Mutations in an antibody Fv against a DUF2158 domain-containing protein

The target was a bacterial DUF2158 domain-containing protein.

Target sequence: MAEIKVGDRVMLKSGGPVMTVNEINDNDVSCQWFEGSNIKGATFVKEVLKKYSSTVSGSGYSNFS

Starting Fv: VH: QVQLVQSGAEVKKPGSSVKVSCKASGGSLINYGASWVRQAPGQGLEWMGWIVKILGYENYAQKFQGRVIITADESSNTAYMELNSLKSEDTAVYYCAKPRPEYTSPTTFTISQILAIWGQGTMVTVSS VL: DIVLTQTPLSLPVSLGDQASISCRSSQSLLDSDGDTLLHWYLQKPGQSPKLLIYKVSNRFSGVPDRFSGSGSGTDFTLKISRVEAEDLGVYFCSQSLSLDSLTFGAGTKLELK

In silico complex, binder last:
Amino acid sequence: MAEIKVGDRVMLKSGGPVMTVNEINDNDVSCQWFEGSNIKGATFVKEVLKKYSSTVSGSGYSNFS
Amino acid sequence: QVQLVQSGAEVKKPGSSVKVSCKASGGSLINYGASWVRQAPGQGLEWMGWIVKILGYENYAQKFQGRVIITADESSNTAYMELNSLKSEDTAVYYCAKPRPEYTSPTTFTISQILAIWGQGTMVTVSS
Amino acid sequence: DIVLTQTPLSLPVSLGDQASISCRSSQSLLDSDGDTLLHWYLQKPGQSPKLLIYKVSNRFSGVPDRFSGSGSGTDFTLKISRVEAEDLGVYFCSQSLSLDSLTFGAGTKLELK
Repeated sequence: MAEIKVGDRVMLKSGGPVMTVNEINDNDVSCQWFEGSNIKGATFVKEVLKKYSSTVSGSGYSNFS
Repeated sequence: QVQLVQSGAEVKKPGSSVKVSCKASGGSLINYGASWVRQAPGQGLEWMGWIVKILGYENYAQKFQGRVIITADESSNTAYMELNSLKSEDTAVYYCAKPRPEYTSPTTFTISQILAIWGQGTMVTVSS
Repeated sequence: DIVLTQTPLSLPVSLGDQASISCRSSQSLLDSDGDTLLHWYLQKPGQSPKLLIYKVSNRFSGVPDRFSGSGSGTDFTLKISRVEAEDLGVYFCSQSLSLDSLTFGAGTKLELK
């Protein structure tokens, strides 16, 4: 099982945006991502996250600027 | 509590460059963004740009595009602003500033350019 | 760029007076989340700017309740119900609607008569 670390790109196992891990405290993983004019963030338990794979579409945030 | 400490005052000649540092303590600078704002003597505030290092995002005000470079170093928790091709009108106090996360629930937040935390400022004087 | 026009540029007061500062935006500051991204900063003499009011009317931590913000659309107001000596300085409005364009008003200097 691949260890999630700060800087990793992740997403919820149920789907949603590709997020970047900005902080990990035990099982709590803080993530952030772009949404419109804002940067959003949320904290998840580690078990609901999966690492982002290049075979999964999720690159829409690269055009934010 | 996050504090931002900037490098000391500089005197520069026209045509040279300056690089100002901004070190954070008591929290991560690079994860929530860092902005640079300047103020010429007797004048108002002018936003130069910002960086959100963890997201690989940086953006600059149009006026400074091509002359300003904003970077951050994760290991030292320090942001930098480099201004090139200095002119006398670049004489100003340069501030770093950052937002705080605005929590919309116990586990969700928004980061926007509501600049809650400011450094002490760095005077840069450009004279021939 | 979004232009913010502050009036007056200088506001002489006596301690205990009510003060009112206007900020007008060249366009709406309403974002897609329904927030209006107009903020107020105070710069006391010899100090860095400090956040005072965010999103029109929300007082930042530690800001006394004599400060209040209001407005909608393009017209915004900062009020101080009873000016104290520690309130003297320059007040700036600011907008943060776009990640690419953060702008400030020219400032209003609150000073003793």

Every structure and every effect on binding described here came from computation, not measurement.

The first variant, VL p.Leu99Ile (numbering each chain sequentially), was computed to be favorable. In CDR-L3, both side chains rested against target Phe34 and Ser37, so the local contacts did not explain the gain, although VH Ser112 acquired a hydrogen bond to target Asn38. This became the best design so far.

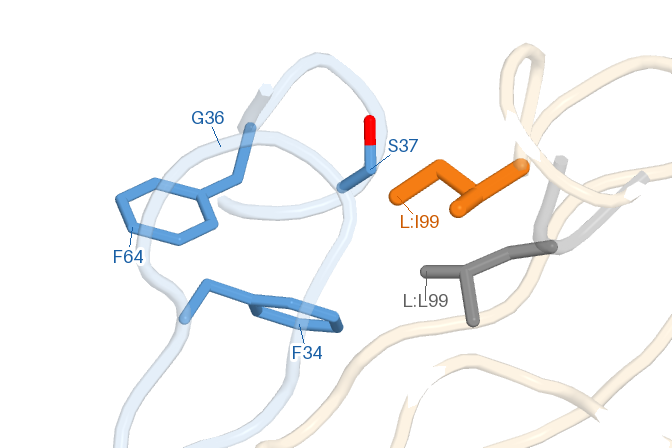
VL p.Leu99Ile beside target Phe34, Gly36 and Ser37, with the old side chain in gray, the new one in orange and target residues in blue. Only one of the repeated predictions is pictured each time, with dashes for its possible hydrogen bonds; the text follows the consensus of the predictions, so the two can differ.

VH p.Phe109Asn, in CDR-H3, was computed to be strongly unfavorable. Phenylalanine had lain against target Gly41 and shared a backbone hydrogen bond with it, whereas asparagine could not be placed reliably. Glycine leaves a strand's surface exposed, and a small polar side chain was probably a poor cover for it.

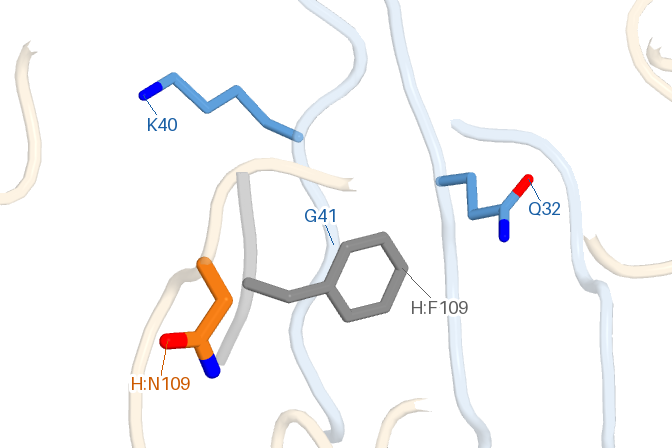
VH p.Phe109Asn with target Gln32, Lys40 and Gly41.

At the same position, VH p.Phe109Leu was computed to be neutral and was not kept. Leucine preserved both interactions with target Gly41, suggesting that a sizeable nonpolar group could do the job without being aromatic. New contacts elsewhere brought no clear benefit.

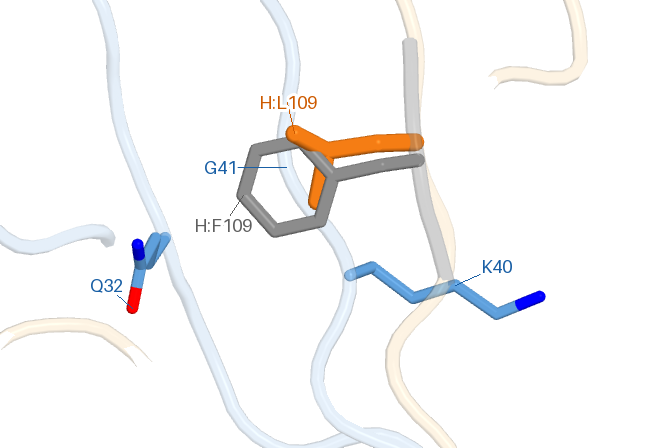
VH p.Phe109Leu with target Gln32, Lys40 and Gly41.

For VL p.Ile99Ser, the computed effect was unfavorable. Serine hydrogen-bonded to the backbone of target Ser37 but gave up isoleucine's packing against that residue and target Phe34, while VL Leu97 lost its own backbone bond to the same serine. The new polar contact apparently could not repay those losses.

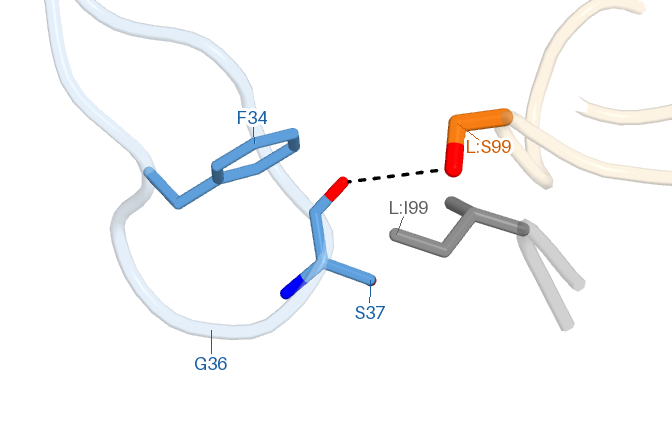
VL p.Ile99Ser near target Phe34, Gly36 and Ser37.

VH p.Asn31Leu, in CDR-H1, was computed to be favorable and joined VL Ile99 in the best design so far. Leucine gave up a hydrogen bond to target Asn22 but still leaned against it, and the backbone bond to target Gln32 remained. Elsewhere, VH Leu55 reached target Thr20, and VH Thr110 lost its hydrogen bond to target Lys40. Better packing may have outweighed the lost bonds in this setting.

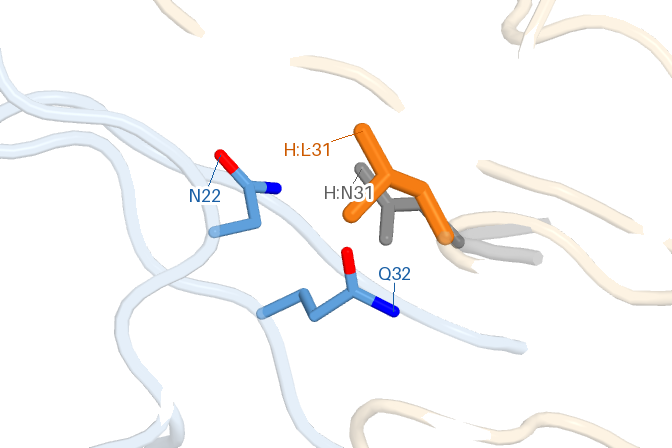
VH p.Asn31Leu beside target Asn22 and Gln32.

The charge reversal VL p.Asp33Arg was computed to be highly unfavorable. This CDR-L1 aspartate had formed a salt bridge with target Lys40, despite lying near the like charge of target Glu35. Arginine only grazed target Asn38 and Lys40, and other contacts disappeared, including the hydrogen bond from VL Asp31 to target Asn38. Pairing with the lysine seemed to matter more than avoiding the glutamate.

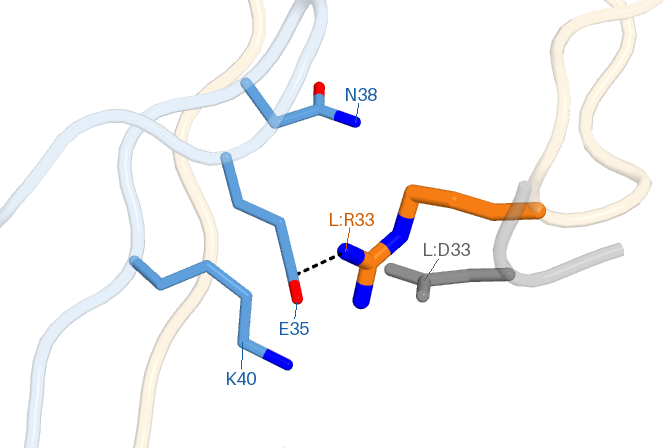
VL p.Asp33Arg with target Glu35, Asn38 and Lys40.

Together, VH p.Tyr57Ile + VH p.Phe109Tyr + VL p.Asp33Tyr were computed to be strongly unfavorable. VH Ile57 still touched target Phe34, and VH Tyr109 kept the contacts with target Gly41 while adding a hydrogen bond to target Gln32. VL Tyr33 settled against target Glu35, with no salt bridge to target Lys40. That loss was a plausible cause, given the arginine result, but packing was also lost elsewhere and no mutation could be blamed alone.

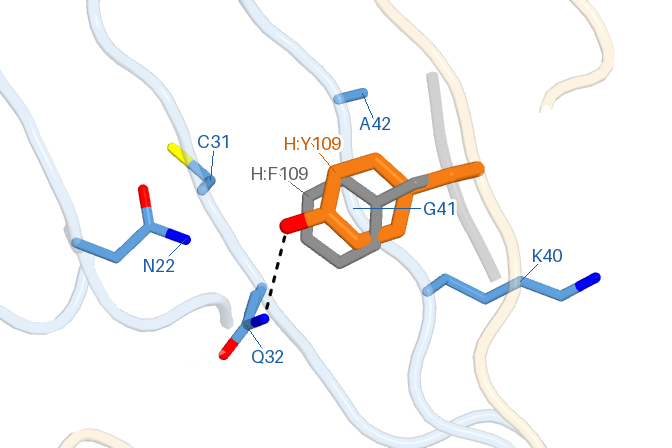
VH p.Phe109Tyr with target Gln32, Lys40, Gly41 and Ala42.

The combination VH p.Tyr32Gln + VH p.Phe109Trp + VL p.Ile99Thr was computed to be favorable. Tryptophan kept the backbone bond to target Gly41, spread across target Ser30, Gln32, Gly41 and Ala42, and hydrogen-bonded to that glutamine. Its broad ring system, which carries a hydrogen-bond donor, seemed well suited to spanning these strands. VH Gln32 made no lasting contact where tyrosine had only brushed the target, and VL Thr99 held on to target Ser37 but not Phe34. Tryptophan was the tempting explanation, but its contribution was not isolated. All three mutations entered the best design so far, alongside VH Leu31.

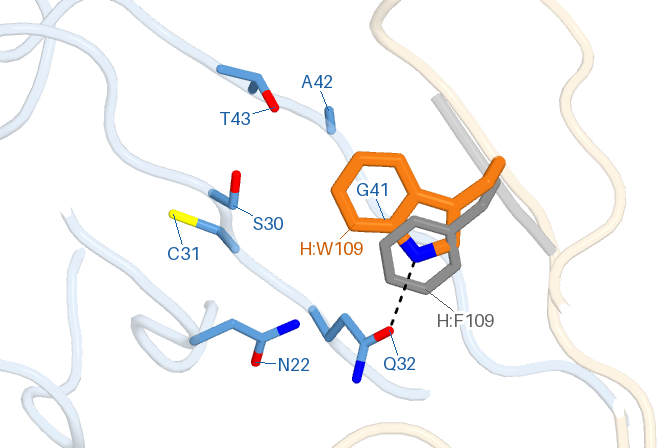
VH p.Phe109Trp with target Ser30, Gln32, Gly41 and Ala42.

A strongly unfavorable effect was computed for VH p.Ile111His. Histidine retained both the backbone bond and the packing with target Ile39, but its neighbors suffered: VH Trp109 lost its hydrogen bond to target Gln32, and VH Thr110 and Ser112 lost their hold on target Asn38. A polar ring in place of a branched hydrocarbon may have unsettled the loop.

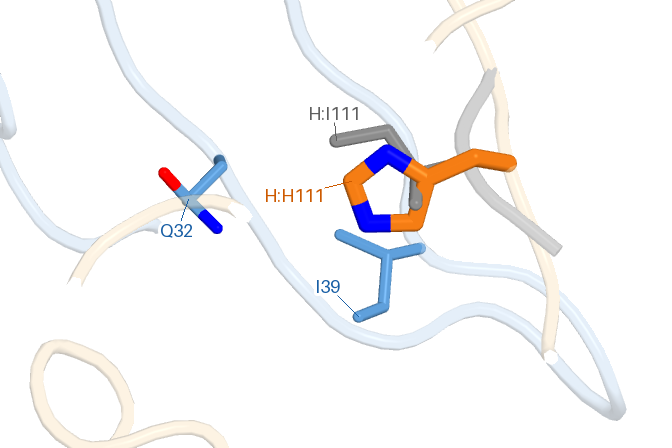
VH p.Ile111His near target Gln32 and Ile39.

VH p.Thr107Asn was computed to be neutral, so threonine stayed. Asparagine no longer nestled against target Thr43, but the hydrogen bond between their backbones survived. The main chain was probably the more important part of this contact.

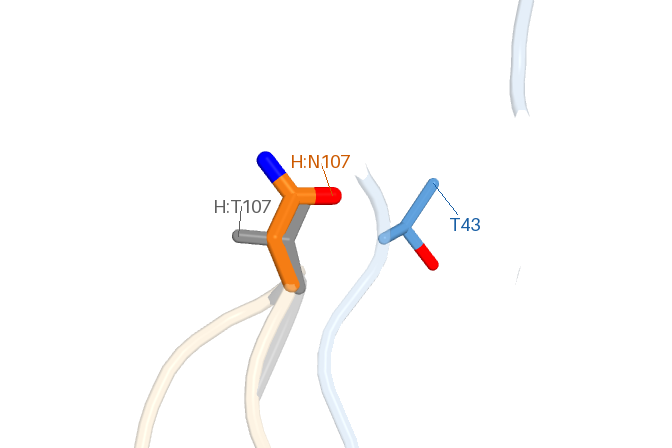
VH p.Thr107Asn beside target Thr43.

In CDR-L1, VL p.Leu37Met made little computed difference and was set aside. Leucine had only skimmed target Ser37 and Asn38, and methionine skimmed just the latter. Exchanging nonpolar side chains on this fringe apparently left little to gain or lose.

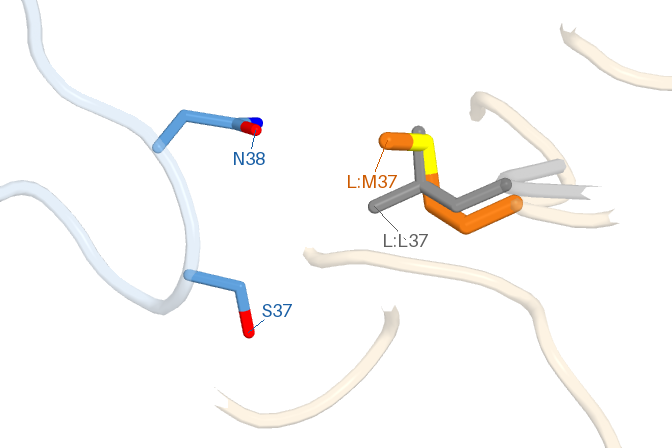
VL p.Leu37Met near target Ser37 and Asn38.

VH p.Thr110His was computed to be unfavorable. Threonine had sat against target Asn38, whereas histidine lay against target Lys40. The compact residue may have fitted this stretch better, and a regained contact between VH Trp50 and target Ile39 did not compensate.

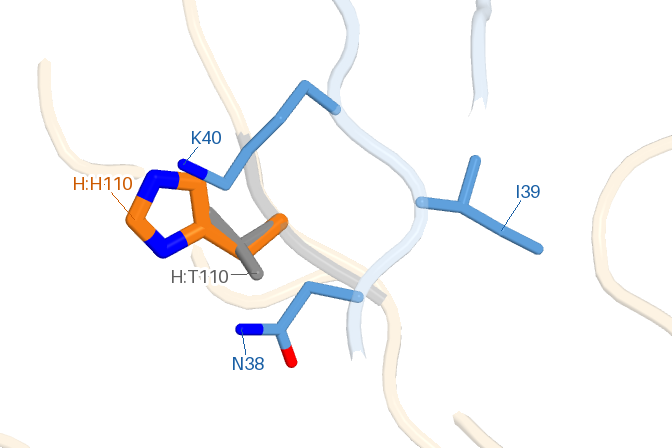
VH p.Thr110His with target Asn38, Ile39 and Lys40.

The reversion VH p.Leu31Asn was computed to be neutral, and leucine remained. Asparagine kept the contact with target Asn22 and the backbone bond to target Gln32, but did not reach target Glu23. Leucine's earlier advantage was thus no longer evident, perhaps because the surroundings, including adjacent VH position 32, had changed.

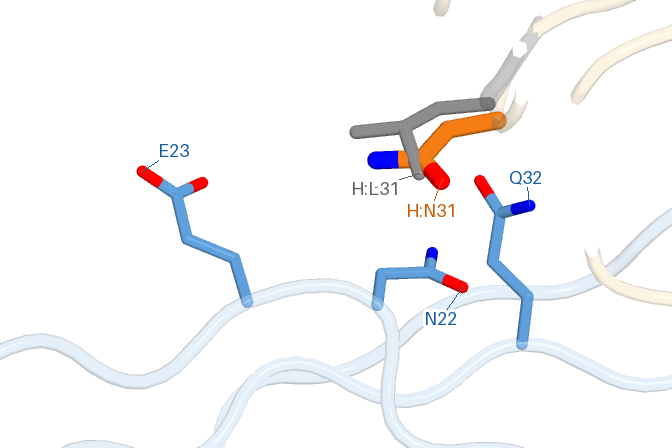
VH p.Leu31Asn with target Asn22, Glu23 and Gln32.

With VH p.Leu31Ser, the computed effect was again neutral, and the mutation was not adopted. Serine lost the packing against both target Asn22 and Glu23, leaving only the backbone bond to target Gln32. In this background, the side chain seemed to count for little.

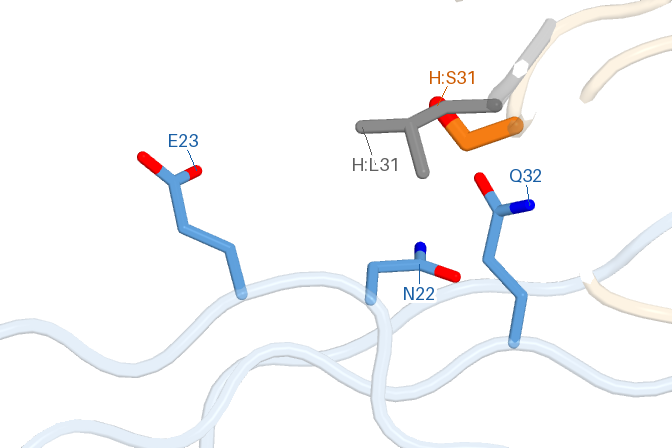
VH p.Leu31Ser with target Asn22, Glu23 and Gln32.

VH p.Ser112Gln was computed to be neither favorable nor unfavorable, so serine was retained. Glutamine also hydrogen-bonded to target Asn38 and added some packing against it. The cost of ordering a longer, flexible side chain may have offset the extra contact.

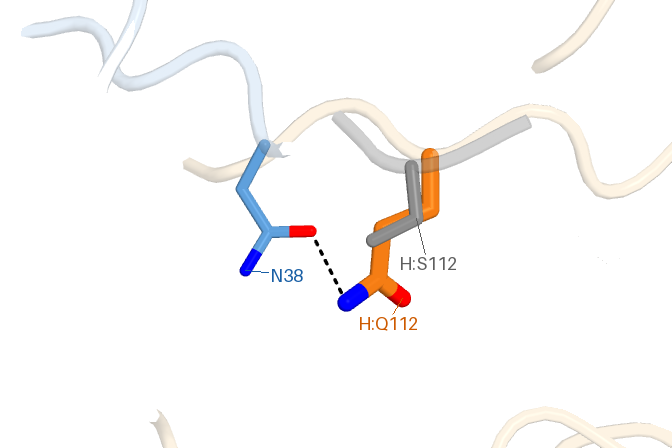
VH p.Ser112Gln beside target Asn38.

In CDR-H2, VH p.Val52Phe was computed to be neutral and was not carried forward. The ring kept valine's contact with target Ile39 and extended to target Gln32. However, VH Trp50 switched from target Phe34 to Ile39, and VH Ile111 lost its packing against that isoleucine. The added bulk appeared to redistribute contacts without improving the fit.

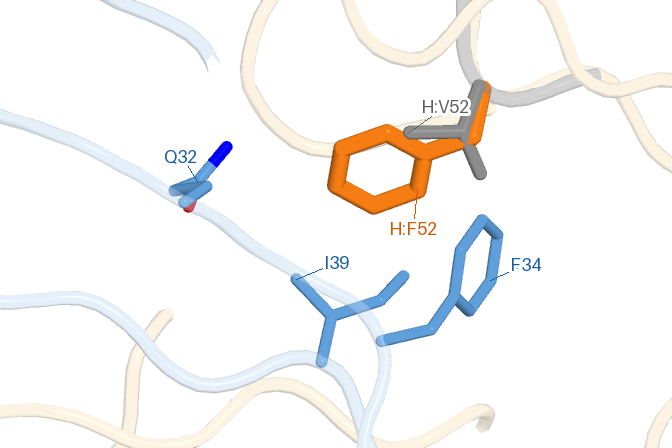
VH p.Val52Phe with target Gln32, Phe34 and Ile39.

A neutral result was computed for VH p.Ser112Thr, leaving the best design so far unchanged. Threonine lost the hydrogen bond to target Asn38 and made only glancing contact there and at target Ser37, while VH Ile54 met target Asn22. Either the bond was dispensable or the new contact made up for it.

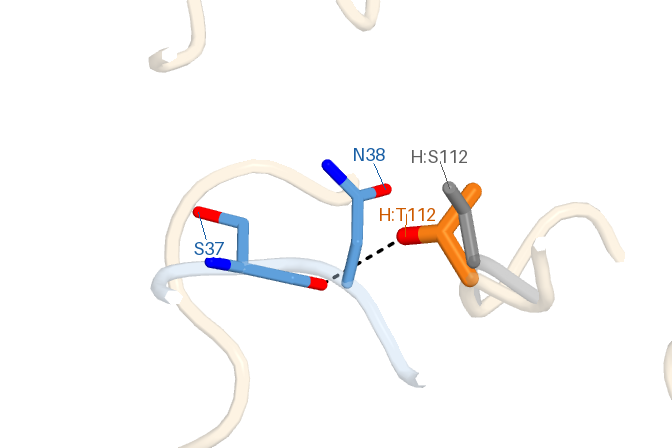
VH p.Ser112Thr near target Ser37 and Asn38.

The best design overall carried VH p.Asn31Leu + VH p.Tyr32Gln + VH p.Phe109Trp + VL p.Leu99Thr. It was computed to be far more favorable than the starting Fv, and its interface was predicted with confidence.

Final Fv: VH: QVQLVQSGAEVKKPGSSVKVSCKASGGSLILQGASWVRQAPGQGLEWMGWIVKILGYENYAQKFQGRVIITADESSNTAYMELNSLKSEDTAVYYCAKPRPEYTSPTTWTISQILAIWGQGTMVTVSS VL: DIVLTQTPLSLPVSLGDQASISCRSSQSLLDSDGDTLLHWYLQKPGQSPKLLIYKVSNRFSGVPDRFSGSGSGTDFTLKISRVEAEDLGVYFCSQSLSTDSLTFGAGTKLELK

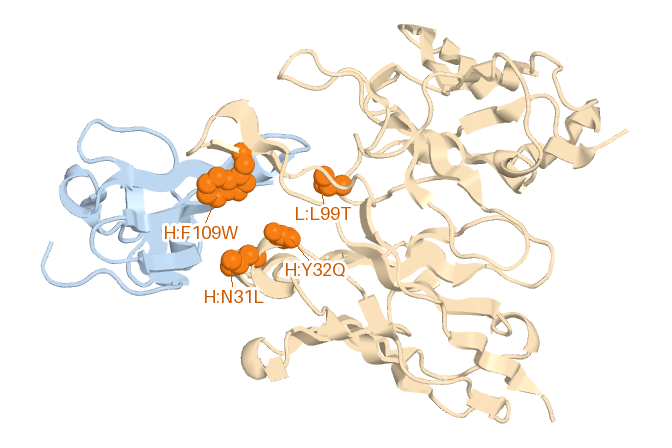
The whole final complex, with the target in pale blue, the Fv in pale orange and side chains that differ from the start as orange spheres.

Taken together, the predictions favored a CDR-H3 that ran along the target's strand, with VH positions 107, 109 and 111 bonded backbone to backbone with target Thr43, Gly41 and Ile39. They favored a large, mostly nonpolar side chain at VH 109, where leucine matched phenylalanine and tryptophan belonged to the best combination. Threonine at VH 110 and isoleucine at VH 111 were both preferred to histidine.

Around that core, the favored design set VH Trp50, Val52, Leu55 and Tyr57 against the hydrophobic target residues Phe34 and Ile39, and kept the negative charge of VL Asp33 opposite target Lys40. At VL 99, the favored designs carried a beta-branched residue against target Ser37, though threonine was tested only in combination. VH 52, 107 and 112 and VL 37 tolerated the substitutions tried, as did VH 31 in the final background. The predictions argued against asparagine at VH 109, serine at VL 99 and giving up the salt bridge, and an added hydrogen bond or extra bulk did not by itself ensure better predicted binding.